# Replacing residues in a minibinder against an anti-anti-sigma factor

The target is the anti-anti-sigma factor from Paraoerskovia marina.

Target sequence: MKRVHYLGSRPGIVLREREGESVVELWGEIDISLRAEAGEVMSDAVERGLPVVLDTRKVAFMDSTGIAFLVQFVTLGRERGFSVALPDPPAAVVDVLEIVGVQGLFATGPRVIRRQSA

Starting binder: SSSLKELIKKLEEISEKINEYFKAIEDMNDEELEEILEELKKELKGISKEELKKFIKLYVKRYERRGDPKVKEKVMKIIEFIN

Predicted structure:
Amino acid sequence: MKRVHYLGSRPGIVLREREGESVVELWGEIDISLRAEAGEVMSDAVERGLPVVLDTRKVAFMDSTGIAFLVQFVTLGRERGFSVALPDPPAAVVDVLEIVGVQGLFATGPRVIRRQSA
Amino acid sequence: SSSLKELIKKLEEISEKINEYFKAIEDMNDEELEEILEELKKELKGISKEELKKFIKLYVKRYERRGDPKVKEKVMKIIEFIN
Repeated sequence: MKRVHYLGSRPGIVLREREGESVVELWGEIDISLRAEAGEVMSDAVERGLPVVLDTRKVAFMDSTGIAFLVQFVTLGRERGFSVALPDPPAAVVDVLEIVGVQGLFATGPRVIRRQSA
Repeated sequence: SSSLKELIKKLEEISEKINEYFKAIEDMNDEELEEILEELKKELKGISKEELKKFIKLYVKRYERRGDPKVKEKVMKIIEFIN
């Protein structure tokens, strides 16, 4: 049975393995209902130990718990020695980052999903 | 670091309390709304009024996307009360 990435209003978080990086995709409405899934993705990212790219382009809503997930990736990266980037965040994410005052924790410049950036 | 862990805990607390109270607001009359606003202020002692106002505005945007003007009006009353 094929995995369904998107069924309208169902939110999610998954880790997609890429060569040299872990792309963490978030979509839909991000709140506490995703805590278990976020924990599993965090564990997987730590196990891989590669640079993390937080792909939030399909996020429609994020509350303070959602930002806590993103901050937790940064904490893990600092503890375990991998970088964390948040390229091209949508307005729904930018608004919450500004409210919390943590824009400086994330690299929000151009998309860094491409494998070779040097 | 320990400061980021404290931030994470505070963010989780804020979301939990605000979301819980907003679910109760959807079917309330004005008198019930006033009572809940007073209780919310008491329960969120560790949150500034400014922080609370900012997070309430996020939930207004969420309800706007749902298209329910009754909920939006009540949330705007909350914002006015906090100001």

Every binding verdict here is computed from predicted structures, and neither the structures nor the verdicts are measured.

## Variant 1

Q: If I introduce Asn19 to Ser, Glu51 to Gln and Arg65 to Asp into the binder, does binding go down?

A: No, predicted binding goes up, and this becomes the baseline, the design that later replacements build on. Gln51 gains a hydrogen bond to the backbone of target Ile99, plausibly because an amide can donate one where glutamate cannot. That may offset the loss of two salt bridges, from Arg65 to target Glu29 and from Lys61 to target Asp95. Position 19 makes no lasting contact.

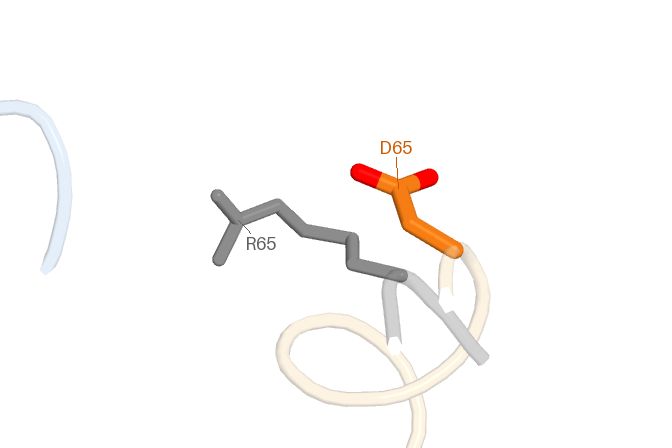
Arg65 to Asp, with the old binder overlaid on the new pose, the old side chain gray and the new orange; target residues, blue elsewhere, are too distant to draw. Here and below, any dashes link polar atoms that lie close in one sampled model; a bond that most other predictions lack is treated as absent in the text.

## Variant 2

Q: Do Leu7 to Phe and Ile8 to Leu weaken the interaction?

A: Yes, they weaken the predicted interaction, so the baseline stays. In the binder's first helix, Leu7 rests against target Val71 and Val102, and Ile8 against target Val71 and Gln72. The variant has no reliable pose, so a poor fit of the ring or the altered branching is only a guess.

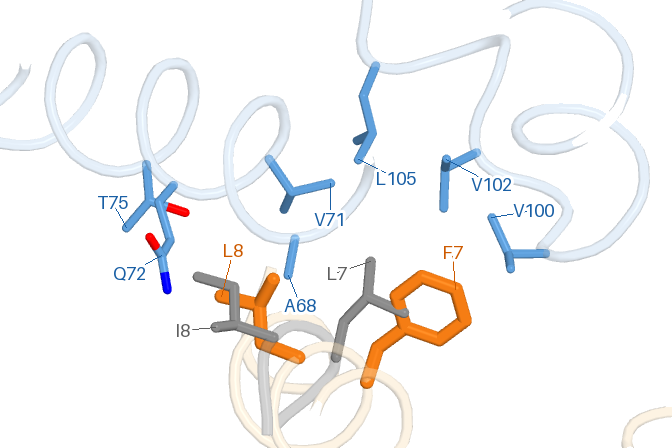
Leu7 to Phe and Ile8 to Leu near target Val71, Gln72 and Val102.

## Variant 3

Q: Is the variant with Ser15 to Gln, Phe55 to Trp and Arg62 to Phe a stronger binder than the baseline, or a weaker one?

A: A far weaker one in the prediction, and it is discarded. Ser15 hydrogen-bonds to target Asp63, Ser64 and Thr65, Phe55 covers target Ile99 and Val100, and Arg62 pairs with target Glu29 and Asp31. The variant cannot be placed confidently; added bulk and lost charge are both suspects.

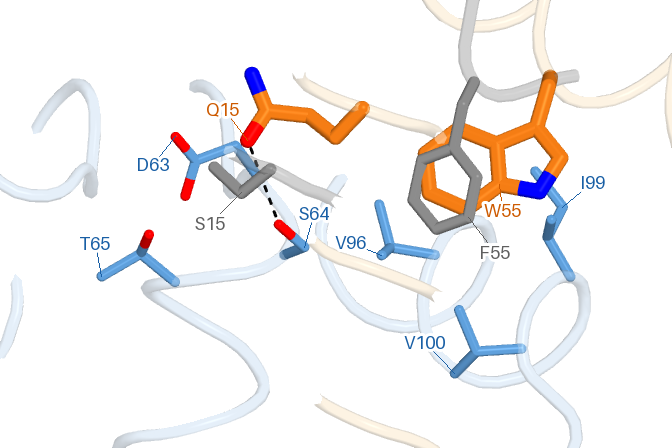
Ser15 to Gln and Phe55 to Trp near target Asp63, Ser64, Thr65 and Ile99.

## Variant 4

Q: Tell me whether combining Ser15 to Gly, Phe55 to Leu, Leu58 to Ile and Asp65 to Arg affects binding.

A: It seems to: predicted binding improves, and all four are kept. In the binder's third helix, Ile58 retains target Val96 and Ile99 and adds Phe61, while Leu55 touches only Ile99. Gly15 keeps just its backbone hydrogen bond to target Ser64, and Arg65 finds no stable partner. Smaller residues may let the helices settle better, though no replacement is isolated.

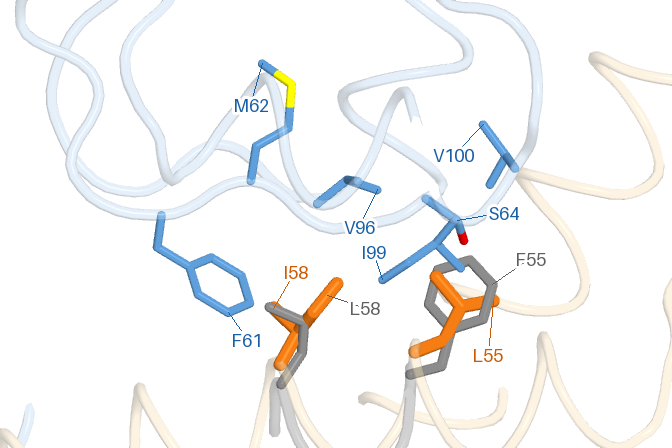
Leu58 to Ile and Phe55 to Leu near target Phe61, Val96 and Ile99.

## Variant 5

Q: If the binder carried Leu11 to Ser, Glu16 to Asn and Lys23 to Gln, would binding get stronger?

A: No, it is predicted to weaken sharply, so the baseline stands. Leu11 nestles among target Ser64, Ile67, Ala68 and Val100, whereas Glu16 only grazes the target and Lys23 has no lasting contact. No trustworthy pose emerges, but losing leucine's hydrophobic packing is the likeliest cause.

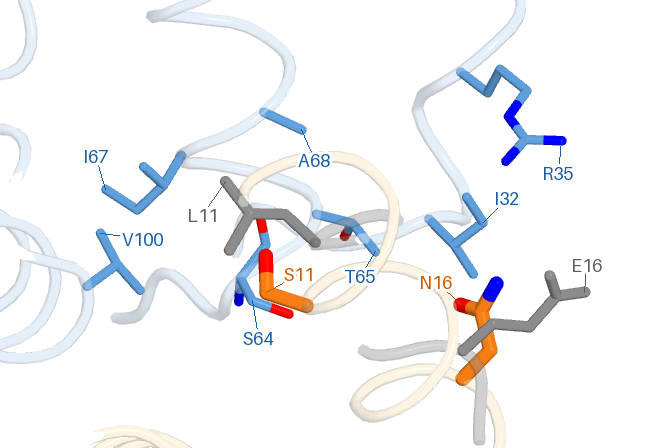
Leu11 to Ser and Glu16 to Asn, overlaid on the earlier pose, near target Arg35, Ile67, Ala68 and Val100.

## Variant 6

Q: How does the variant with Tyr59 to Trp and Asp68 to Glu fare against the baseline?

A: It is predicted to fare better, and both replacements carry forward. Trp59 lies against target Phe61 and Asp63 as tyrosine does, minus the hydrogen bond to Asp63, and Leu55 now reaches target Ser64. The broader ring may pack better here. Binder loop position 68 has no steady partner either way.

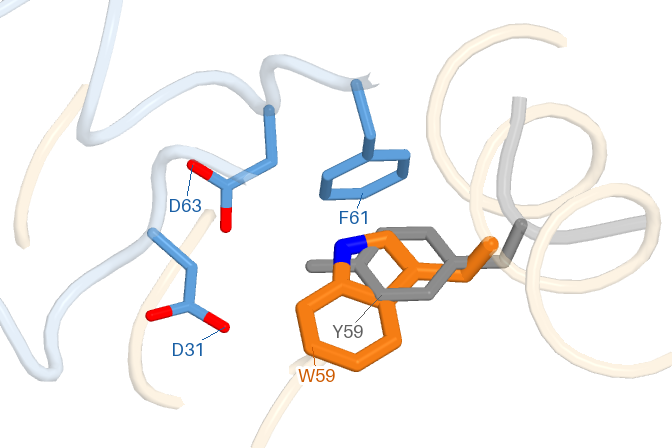
Tyr59 to Trp near target Asp31, Phe61 and Asp63.

## Variant 7

Q: So if I introduce Ile25 to Val and Trp59 to Tyr, does binding go down?

A: Yes, predicted binding drops, and neither is kept. Tyr59 regains its hydrogen bond to target Asp63, while Leu55 loses target Ser64. This suggests a preference for tryptophan, although binder loop position 25 could matter without steadily touching the target.

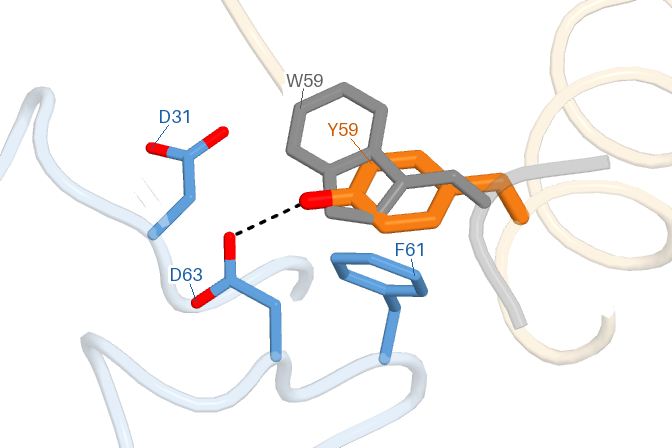
Trp59 to Tyr near target Asp31, Phe61 and Asp63.

## Variant 8

Q: Do Leu11 to Thr and Arg65 to Tyr weaken the interaction?

A: Yes, the modelled interaction weakens greatly, and the variant is dropped. Arg65 has no firm contact in this baseline, while Leu11 sits against target Ser64, Ala68 and Val100. Threonine is probably too short and polar for that patch, though there is no dependable pose to confirm it.

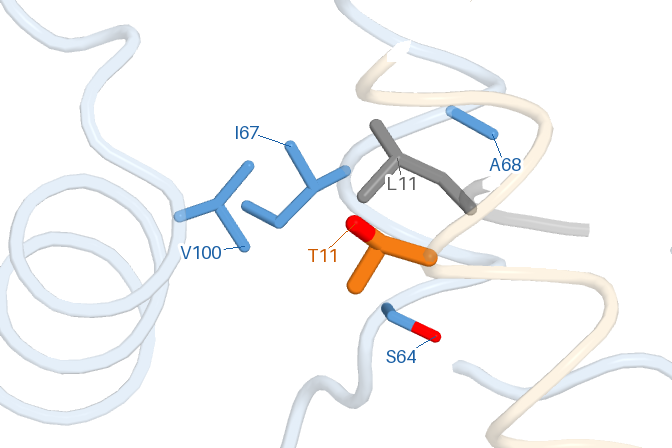
Leu11 to Thr, overlaid on the earlier pose, near target Ser64, Ile67, Ala68 and Val100.

## Variant 9

Q: Which better describes the variant with Leu4 to Trp and Arg62 to Ser: stronger than the baseline, or weaker?

A: Much weaker, by prediction, so the baseline holds. Leu4 touches target Leu105, and Arg62 forms salt bridges with target Glu29 and Asp31. The variant's placement is uncertain, but tryptophan may crowd the first site, and serine cannot supply the charge at the second.

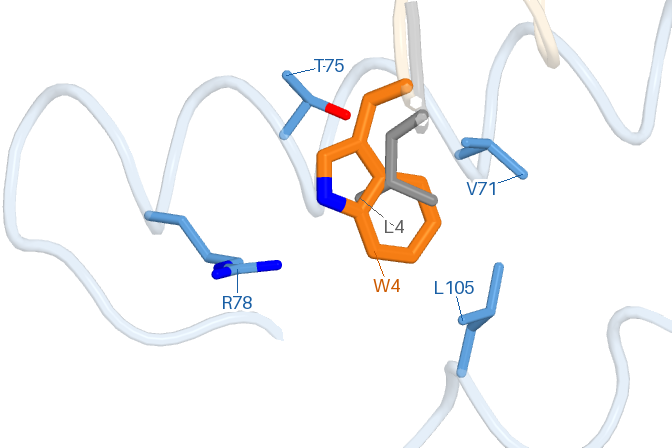
Leu4 to Trp near target Val71, Thr75, Arg78 and Leu105.

## Variant 10

Q: Tell me whether Lys54 to Arg and Pro69 to Ile affect binding.

A: They seem to: computed binding improves, giving a new baseline. Arg54 leans on target Ile99 just as lysine does, and position 69, in the binder's fourth helix, has no lasting contact. Elsewhere, Glu12 gains a hydrogen bond to target Gln72 and Leu55 loses target Ser64. These contacts do not clearly explain the gain; removing proline might steady the helix.

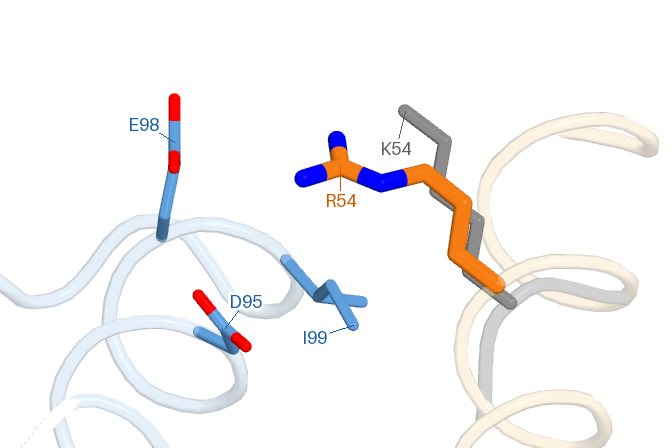
Lys54 to Arg near target Asp95, Glu98 and Ile99.

## Variant 11

Q: If the binder carried Glu12 to Phe, Ile58 to Val, Trp59 to Tyr and Arg62 to Ile, would binding get stronger?

A: No, it is expected to weaken greatly, and none is kept. Phe12 spreads over target Ile32, Thr65, Ala68, Phe69 and Gln72, while Val58 and Tyr59 preserve their positions' packing partners. Ile62 still touches target Glu29 and Phe61 but loses both salt bridges, which may outweigh the added packing.

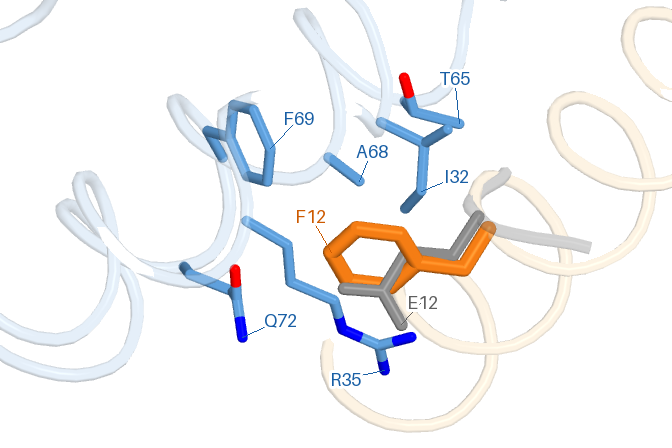
Glu12 to Phe near target Ile32, Thr65, Ala68, Phe69 and Gln72.

## Variant 12

Q: How does the variant with Trp59 to Tyr and Glu68 to Asp fare?

A: About equally in the prediction, so the baseline is unchanged. Tyr59 keeps target Phe61 and hydrogen-bonds to target Asp63, while Glu12 loses its bond to target Gln72. This undoes variant 6 at no clear cost, so any advantage of tryptophan appears to depend on context.

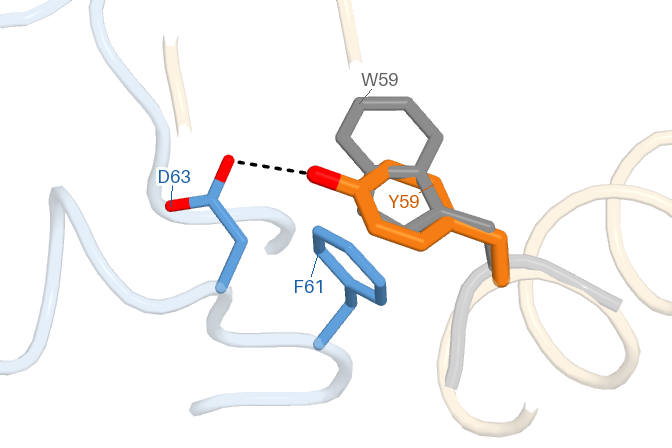
Trp59 to Tyr near target Phe61 and Asp63.

## Variant 13

Q: If I introduce Lys5 to Thr, Leu7 to Met, Ile14 to His and Arg65 to Phe, does binding go down?

A: Yes, predicted binding drops steeply, and the variant is set aside. Thr5 loses lysine's contact with target Thr75 and salt bridge to Glu79. In this baseline Arg65 pairs with target Glu29 and bonds to the Ala60 backbone, whereas Phe65 merely rests on Glu29. Gln51 also releases target Ile99. Met7 keeps target Val102 and position 14 is peripheral, so the lost polar links are the likelier cause.

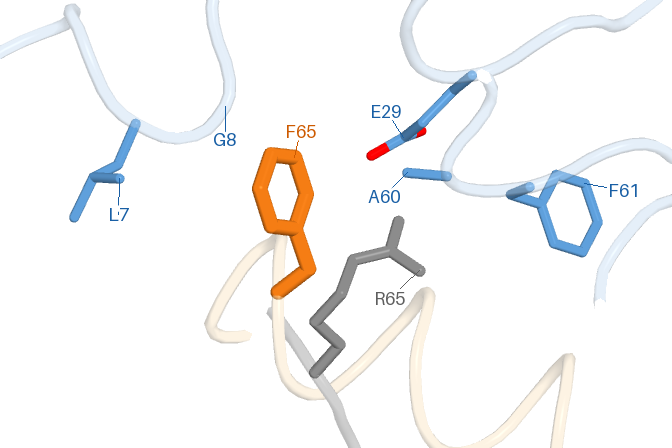
Arg65 to Phe near target Glu29, Ala60 and Phe61.

## Variant 14

Q: Do Glu12 to Ile, Glu16 to Lys, Lys61 to Asn and Arg62 to Gln weaken the interaction?

A: Yes, the predicted interaction is far weaker, and the baseline stays. Gln62 offers a hydrogen bond to target Glu29 in place of arginine's salt bridges. Lys16 puts a positive charge beside target Arg35, where glutamate forms a salt bridge. Both changes plausibly hurt. Ile12 trades target Gln72 for Thr65 and Ala68, and position 61 loses only a marginal contact.

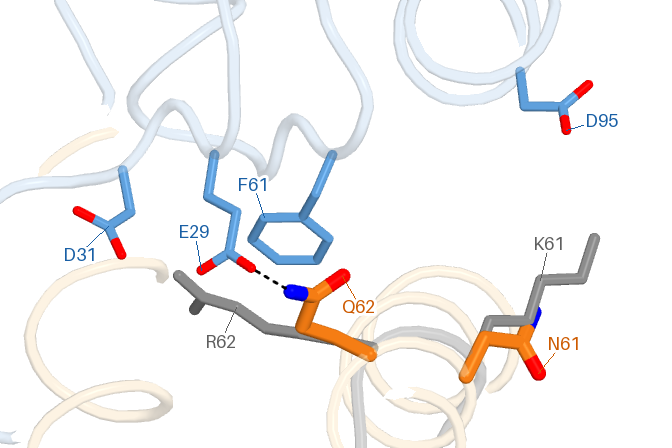
Arg62 to Gln and Lys61 to Asn near target Glu29, Asp31, Phe61 and Asp95.

## Variant 15

Q: Do Ser1 to Lys and Ile58 to Tyr make a stronger binder or a weaker one?

A: A much weaker one, as modelled, and it is discarded. Tyr58 keeps target Phe61 and Val96, adds Met62, Ala92, Asp95 and Ile99, and hydrogen-bonds to the target backbone. Position 1 stays free, while Lys61 gains a salt bridge and Glu16 loses one. The contacts do not explain the drop; perhaps the large polar ring strains the fit.

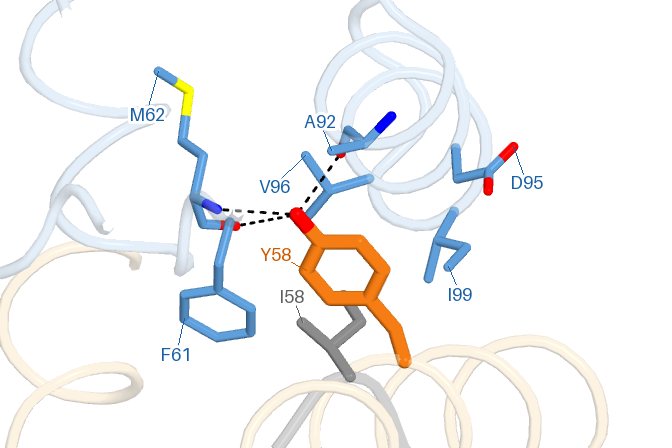
Ile58 to Tyr near target Phe61, Met62, Ala92 and Val96.

## Variant 16

Q: Tell me whether Ile8 to Ser and Arg62 to His affect binding.

A: They seem to: predicted binding weakens severely, so neither is kept. Ser8 holds target Val71 but loses Gln72. His62, shorter than arginine and mostly neutral, touches target Glu29 and Phe61 without salt bridges. A new pairing of Glu12 with target Arg35 apparently cannot compensate.

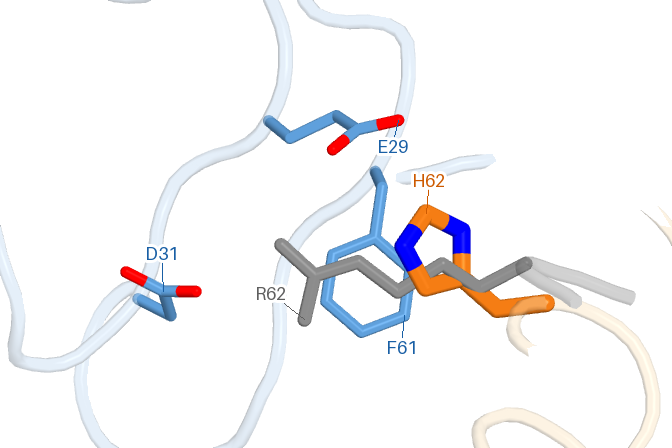
Arg62 to His near target Glu29, Asp31 and Phe61.

## Variant 17

Q: With Ser2 to Ile, Ile58 to Ala and Trp59 to Tyr, would binding get stronger?

A: No, it is predicted to be far weaker, and the baseline remains. No convincing pose is found. Ser2 has no steady contact and Tyr59 is tolerated in variant 12, so suspicion falls on alanine being too small to fill isoleucine's place against target Phe61 and Val96.

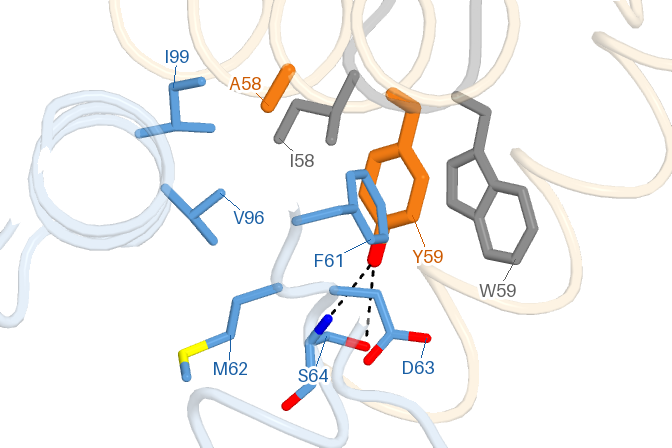
Ile58 to Ala and Trp59 to Tyr near target Phe61, Asp63 and Val96.

## Variant 18

Q: How does the variant with Glu12 to Met and Lys41 to Leu fare against the baseline?

A: It fares better in the prediction, and both are kept. Met12 exchanges the hydrogen bond to target Gln72 for packing against target Arg35, Thr65, Ala68 and Phe69. A flexible, nonpolar chain plausibly suits this partly hydrophobic patch. Leu41, in the binder's second helix, has no stable target contact but may contribute indirectly.

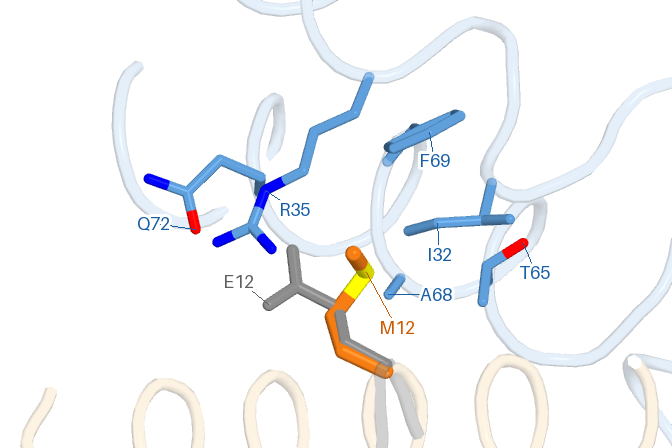
Glu12 to Met near target Arg35, Thr65, Ala68 and Phe69.

## The resulting design

Variant 18 is the best overall and is predicted to bind far better than the starting design. It carries the replacements from variants 1, 4, 6, 10 and 18, with position 65 back at arginine.

Final binder: SSSLKELIKKLMEIGEKISEYFKAIEDMNDEELEEILEELLKELKGISKEQLKRLIKIWVKRYERRGEIKVKEKVMKIIEFIN

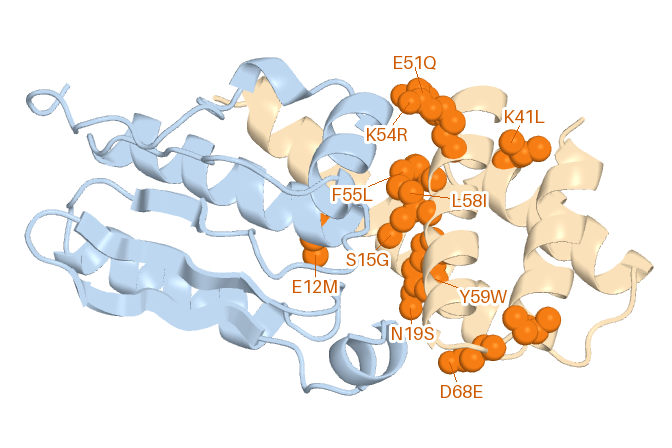
The final complex, with the target pale blue, the binder pale orange and side chains that differ from the start as orange spheres.

## What this target wants from a binder

The predictions favor hydrophobic packing from the first and third helices, flanked by complementary charges. Because replacements come in groups, each position's preference is an inference.

On the first helix, they favor Leu11 against target Ile67, Ala68 and Val100, supported by aliphatic Leu4 and Ile8 and by Met12 beside target Phe69. Lys5 complements target Glu79, and tiny Gly15 suffices for a backbone bond to target Ser64.

On the third helix, they favor Arg62 facing target Glu29 and Asp31: every variant that replaces it is predicted to be far worse. They also favor a medium aliphatic such as Ile58 against target Phe61 and Val96, an aromatic at 59, and Gln51, Arg54 and Leu55 around target Ile99.

The predictions argue against small polar residues at binder positions 8 and 11, alanine or tyrosine at 58, and a positive charge beside target Arg35. Extra contacts alone are no guarantee of better predicted binding.